The surface this binder covers lies on a BrnT family toxin from Chroococcales. It is a stretch of β-strands with an adjoining loop, where valine, isoleucine and tyrosine side chains sit among acidic ones.

Target sequence: MEFEWDIDKNKANQKKHKISFEEAAEIFPYPTYEIVDTRIDYGEIRYIAIGSNSQLTIMTVVYTETEGRLRLISARRANTKEQELHYDYRT

Starting binder, an 82-residue minibinder: QLERSPEAYQRAMERLPDEAARAVSEVRALGGRDPERIERIFARLERVFDEELARFEGRGRRYVQAAKDLYFRTLRKVVAAQ

This is the structural model for those sequences.
Amino acid sequence: MEFEWDIDKNKANQKKHKISFEEAAEIFPYPTYEIVDTRIDYGEIRYIAIGSNSQLTIMTVVYTETEGRLRLISARRANTKEQELHYDYRT
Amino acid sequence: QLERSPEAYQRAMERLPDEAARAVSEVRALGGRDPERIERIFARLERVFDEELARFEGRGRRYVQAAKDLYFRTLRKVVAAQ
Repeated sequence: MEFEWDIDKNKANQKKHKISFEEAAEIFPYPTYEIVDTRIDYGEIRYIAIGSNSQLTIMTVVYTETEGRLRLISARRANTKEQELHYDYRT
Repeated sequence: QLERSPEAYQRAMERLPDEAARAVSEVRALGGRDPERIERIFARLERVFDEELARFEGRGRRYVQAAKDLYFRTLRKVVAAQ
């Protein structure tokens, strides 16, 4: 699984949310709860993934996919509702 | 008349995630056993999405297609992990 991102967006995401895109990518080897992001017409298809890494940090990650690569767009810690969705999906 | 709006897609997505989640739960309960039942689970889910796709055109259809691609990728990942 290959990842990519905009370096400036990664820096902005770290300042705003205290999560790097390197950390966000760690959720994808594990099961994720995912939906298509229809909140805005971005001009491309975007997905929302809720998942955890090996340190059990639960994150909400927005990404797009092209030719097998995942481009990370934003990432933050999951809120209470999102954590419940991820937990229920896994159990 | 075919549906084109993102709002119509949102109504479809009130049901489709539940259907996909049920498929995941059913596959997990099989634990890698009974490949014919796994195949029937995939076929059922595909019929559900294809029926919805037939109701859409334009951007709405692309969103429903994106949802189908996402959920089947996820379901295949669940199968492979068993």

At the start, the binder's third helix makes most of the contacts: R59 with target D41, Y63 with target T38 and I45, A66 with target V36 and I45, L70 with target E34, I35 and Y47, and K77 with the backbone of target F28. From the first helix, Y9 rests on target T38.

All structures and binding changes here are computed predictions, unconfirmed by measurement. Each candidate is made from, and compared with, the best design so far, called the baseline.

## Candidate 1: A66E

How does A66E affect the bound state?

Result: It is predicted to be destabilised. Binder A66 sits against target V36 and I45, and with glutamate the binder cannot be placed reliably. A longer, charged side chain probably suits these hydrophobic neighbours poorly.

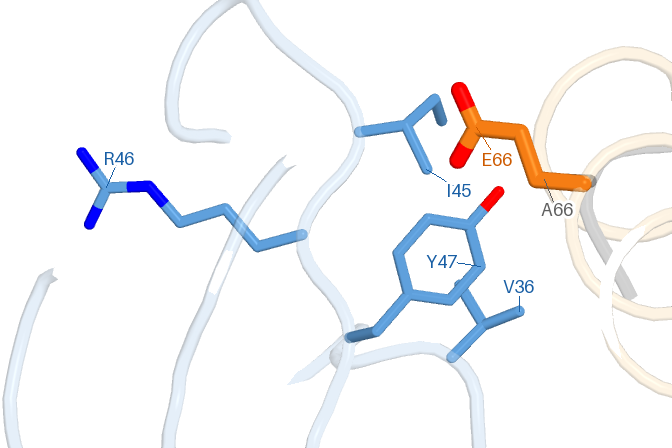
A66E overlaid on the earlier pose, with the old side chain gray, the new one orange, and target V36, I45, R46 and Y47 blue. Each close-up shows one of several predicted models, with close polar atoms joined by dashes; a bond that most other predictions lack is treated as absent in the text.

## Candidate 2: R28M

What's the binding verdict on R28M?

Result: Indifferent, with no real change predicted, so the baseline stays. In the binder's first helix, R28 only grazes target Y89, and methionine finds no lasting partner. There seems to be little to lose here in this design.

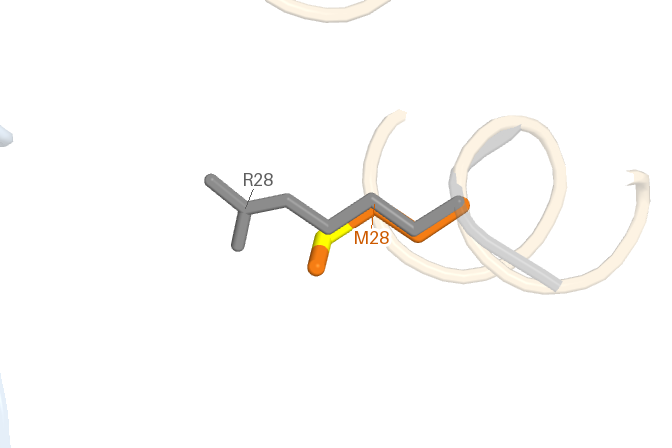
R28M, with the old binder overlaid on the new pose and no target residue near enough to draw.

## Candidate 3: R59F

Is R59F likely to hurt the interaction?

Result: Yes, weaker binding is predicted. Binder R59 forms a salt bridge with D41 in the target's loop. Phenylalanine has no charge to offer that carboxylate, which may be why no dependable binding arrangement emerges.

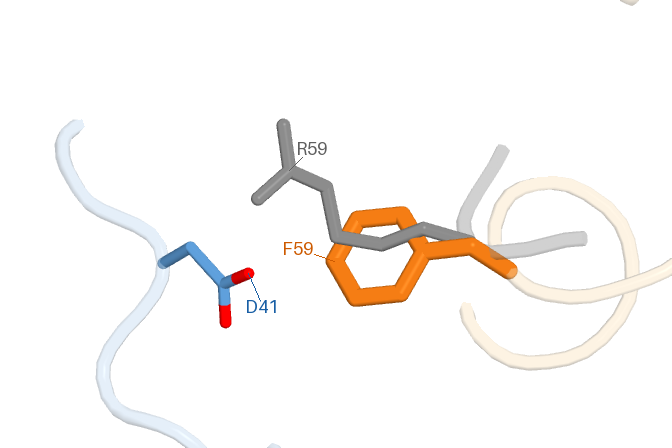
R59F beside target D41.

## Candidate 4: L70V

What is the impact of L70V on the bound state?

Result: The modelled complex is destabilised. Binder L70 lies against target strand residues E34, I35 and Y47, whereas valine leaves the binder's position uncertain. Although still hydrophobic, valine is shorter and less suited to a helix, and it may not reach across this patch.

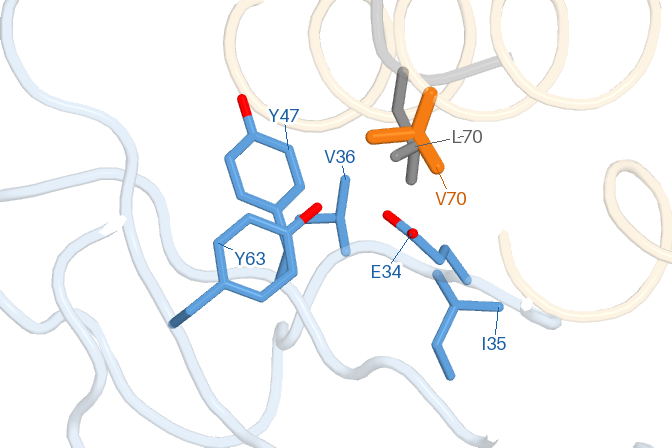
L70V with target E34, I35, V36, Y47 and Y63.

## Candidate 5: L70N

What's the verdict on L70N?

Result: Unfavorable, with weaker binding expected. No clear docking replaces leucine's fit against target E34, I35 and Y47. Asparagine is roughly leucine's shape but smaller and polar, so together with valine it suggests that this site needs both reach and hydrophobicity.

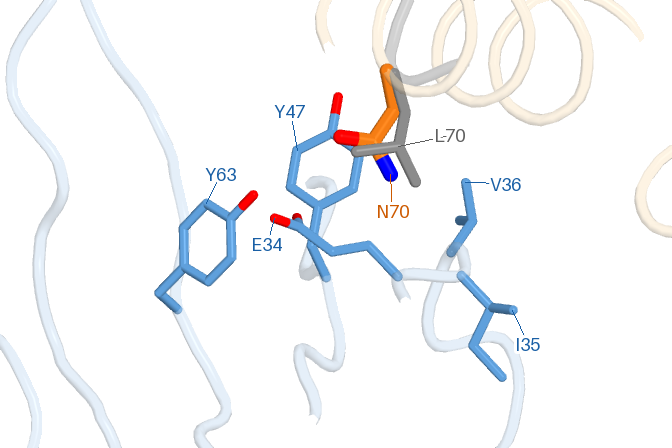
L70N overlaid on the earlier pose, with target E34, I35, V36, Y47 and Y63.

## Candidate 6: Y63R

Would Y63R hurt the interaction with the target?

Result: Yes, it is predicted to. The ring of binder Y63 covers target T38 and I45, where loop meets strand, and with arginine the complex is poorly defined. A flexible, charged chain presumably cannot stand in for that flat surface.

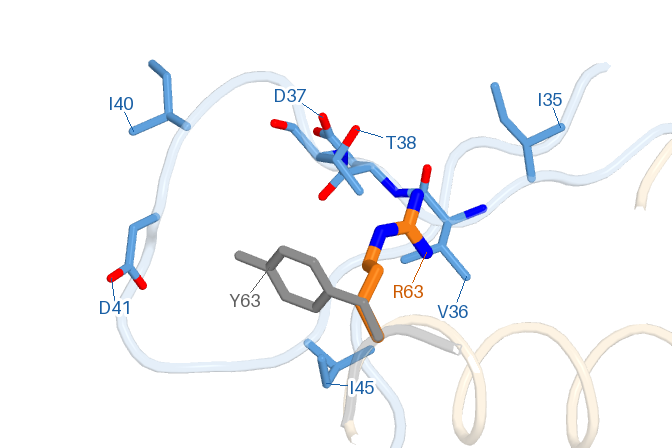
Y63R overlaid on the earlier pose, with target residues including T38, D41 and I45.

## Candidate 7: V24I

How would you characterise the effect of V24I on the bound state?

Result: It is predicted to be greatly stabilised, and this becomes the baseline. In the binder's first helix, valine brushes target Y89, while isoleucine brushes target T91. The firmer gains lie elsewhere: binder M13 now meets target V36, P17 meets target I35, and R28 meets target T91. The extra carbon may act indirectly, settling this helix against the target.

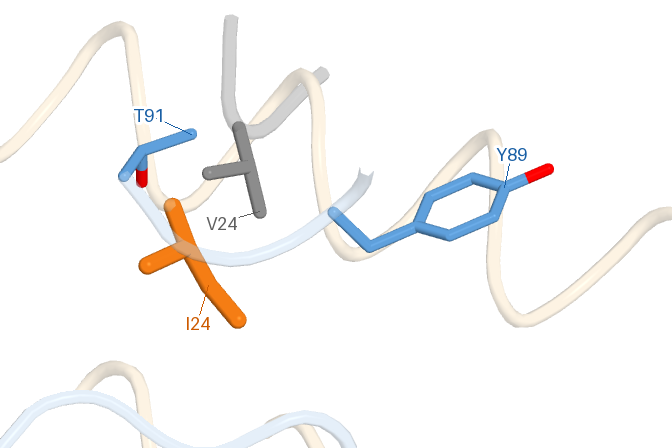
V24I with target Y89 and T91.

## Candidate 8: A66Y

What's the binding verdict on A66Y?

Result: Unfavorable, with much weaker binding predicted. In this baseline, binder A66 nestles among target V36, I45 and Y47. Tyrosine yields no trustworthy placement, probably because its ring cannot fit where the helix lies so close to the strands.

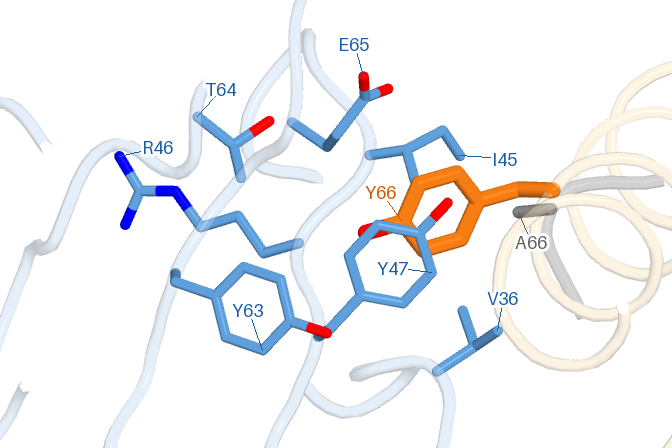
A66Y overlaid on the earlier pose, with target residues including V36, I45 and Y47.

## Candidate 9: L70M

Is L70M likely to harm the interaction?

Result: No, predicted binding stays about the same, and the baseline keeps leucine. Methionine reaches the same target residues, E34, I35 and Y47, as a long hydrophobic chain might be expected to. Binder K77 gains a hydrogen bond to the backbone of target Y30, while binder M13, P17 and R28 lose their packing. These shifts may offset each other.

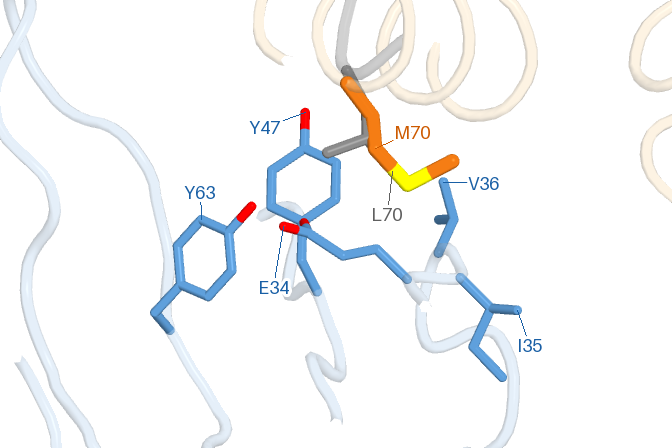
L70M with target E34, I35, V36, Y47 and Y63.

## Candidate 10: Y63W

What does Y63W do to the bound state?

Result: It is computed to be less stable. Tryptophan keeps tyrosine's contact with target T38 but loses target I45, and binder A66 comes away from target Y47. Being aromatic is apparently not enough, and the larger ring may disturb how the helix sits.

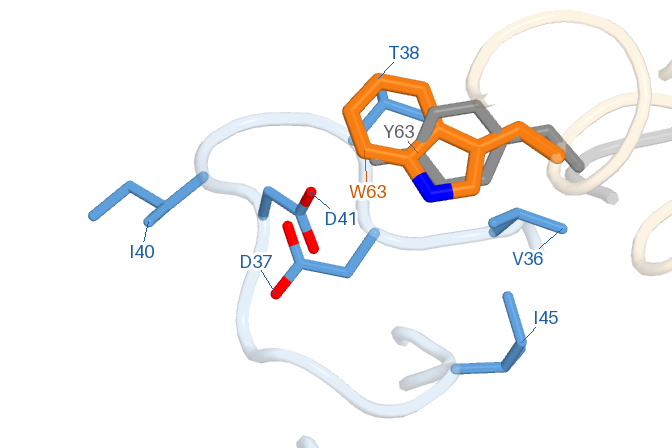
Y63W with target residues including V36, T38 and I45.

## Candidate 11: A66K

Where does the verdict fall on A66K?

Result: Unfavorable, with a large predicted loss of binding. Alanine's close fit against target V36, I45 and Y47 gives way to an uncertain complex. Acidic, aromatic and basic replacements have all fared worse, which points to size as the shared problem.

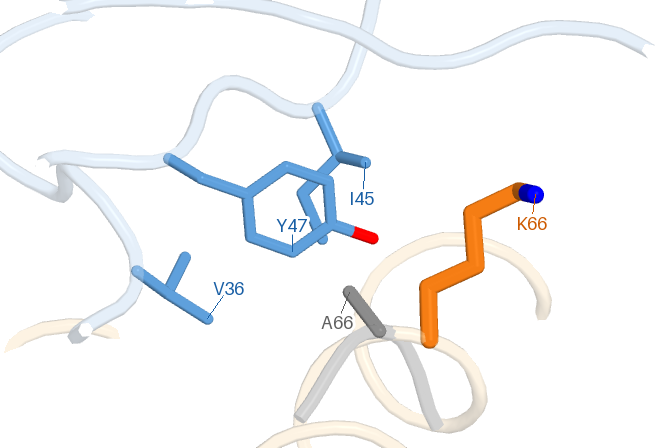
A66K with target V36, I45 and Y47.

## Candidate 12: A67L

Does A67L hurt the interaction?

Result: Yes, binding is expected to be far weaker. Binder A67, on the third helix, only skims target V36, yet leucine leaves the binder without a convincing position. A light contact need not mean spare room, and leucine may crowd either the interface or the binder's own fold.

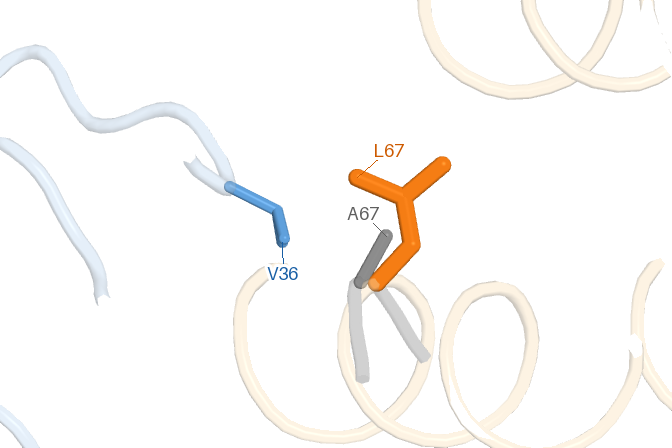
A67L beside target V36.

## Candidate 13: Y63Q

How does the bound state respond to Y63Q?

Result: It is predicted to be strongly destabilised. With glutamine in place of the ring that covers target T38 and I45, no reliable docking is found. Arginine, tryptophan and glutamine all fall short, suggesting that tyrosine's particular size and shape matter.

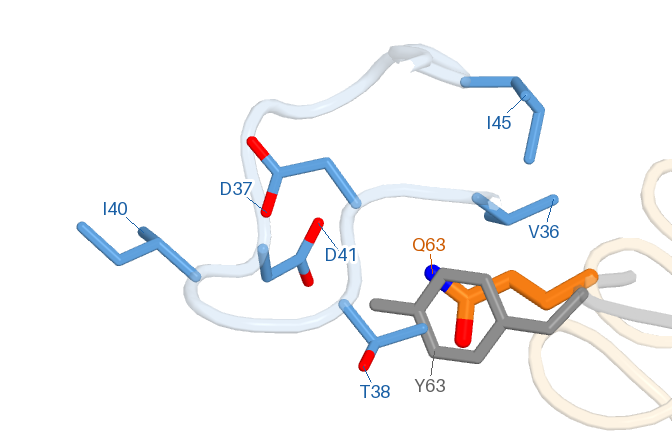
Y63Q with target residues including T38, D41 and I45.

## Candidate 14: P6L

What's the binding verdict on P6L?

Result: Unfavorable, with much weaker binding computed. Neither residue makes a lasting target contact from this spot early in the binder's first helix, although binder R28 loses its packing against target T91. The contacts do not readily explain so large a drop, but proline may help define the start of the helix.

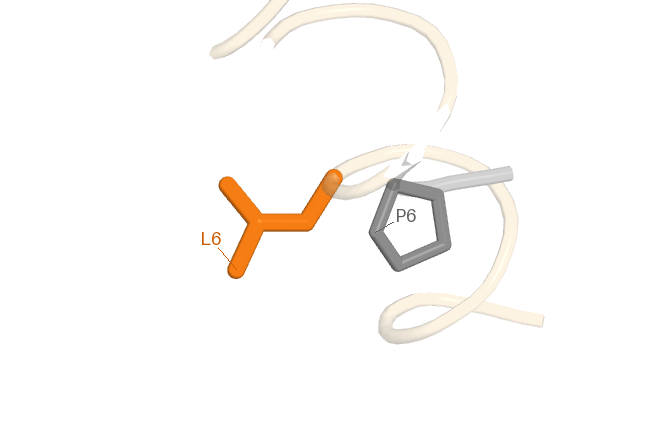
P6L, with no target residue near enough to draw.

## Candidate 15: Y9Q

Is Y9Q likely to hurt the interaction?

Result: No, it is predicted to help greatly, and it joins V24I in the baseline. By now binder Y9 only grazes target T38, and glutamine holds no steady contact at all. The contacts do not explain the gain.

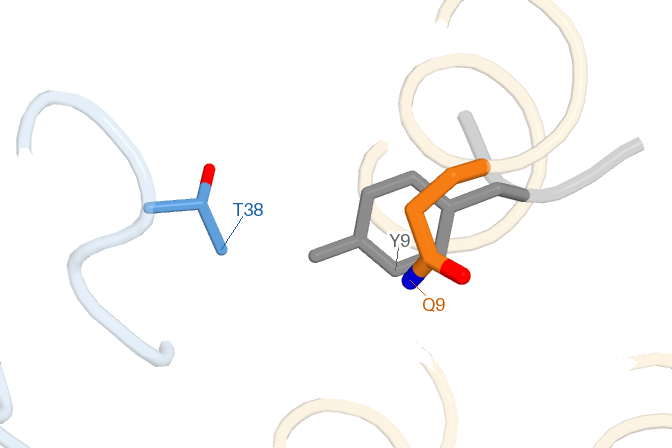
Y9Q beside target T38.

## Candidate 16: P17K

What is the impact of P17K on the bound state?

Result: The modelled complex is much less stable. Lysine, like proline, rests on target I35, but the third helix's contacts change. Binder Y63 picks up target V36, binder A66 loses target V36 and Y47, and binder Y71 loses a hydrogen bond to the backbone of target E34. Proline's rigidity may shape the first helix in a way that helps seat the third.

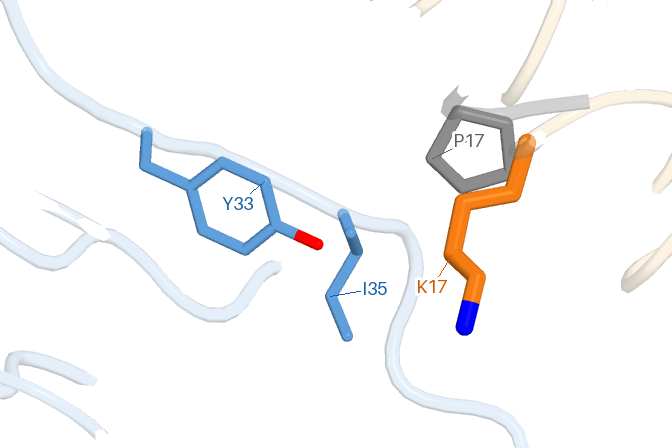
P17K with target Y33 and I35.

## Candidate 17: K77R

What's the verdict on K77R?

Result: Favorable, with stronger binding predicted, and the mutation is kept. In the baseline, binder K77 makes only glancing contact with target F28, whereas arginine lies against target M1. Its longer reach and broad guanidinium group probably offer more packing surface while keeping the positive charge.

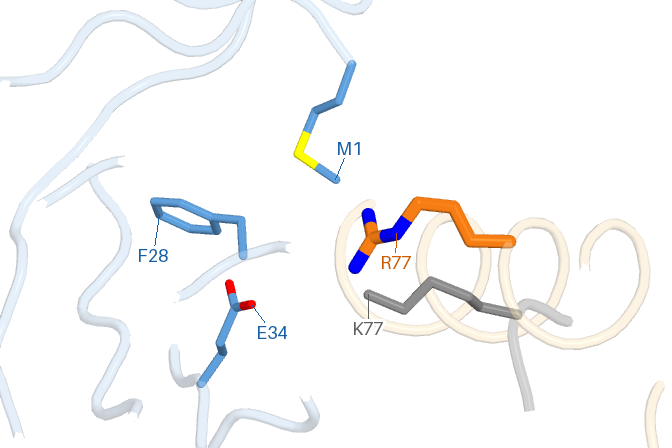
K77R with target M1, F28 and E34.

## What this target wants

The best design overall carries V24I+Y9Q+K77R and is predicted to bind far better than the start.

Final sequence: QLERSPEAQQRAMERLPDEAARAISEVRALGGRDPERIERIFARLERVFDEELARFEGRGRRYVQAAKDLYFRTLRRVVAAQ

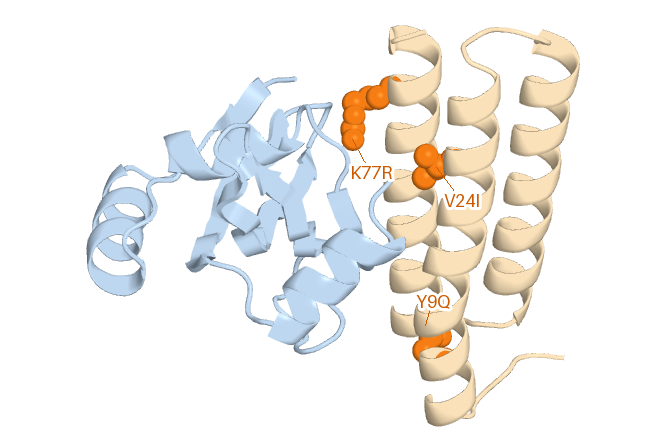
The whole final complex, with the target pale blue, the binder pale orange and the side chains of V24I+Y9Q+K77R as orange spheres.

The predictions favor a binder whose third helix lies close along the target's strands. They favor arginine at 59 for the salt bridge to target D41, tyrosine at 63 over target T38 and I45, and small alanines at 66 and 67. Position 70 suits leucine or methionine, both hydrophobic and long enough to span target E34, I35 and Y47. In the final model, hydrogen bonds link the backbone of binder A66 to target Y47, binder Y71 to the backbone of target E34, and binder R73 to the target's own Y63. Binder R77 extends the interface to target M1.

The first helix adds support, with M13 on target V36 and T38, P17 on target I35, and I24 and R28 at target T91. Here the predictions favor isoleucine at 24, glutamine at 9 and the prolines at 6 and 17, though direct contacts explain little of these preferences.

They disfavor adding bulk at binder positions 66 or 67, putting a short or polar residue at 70, replacing the tyrosine at 63, giving up the salt bridge at 59, and removing either proline.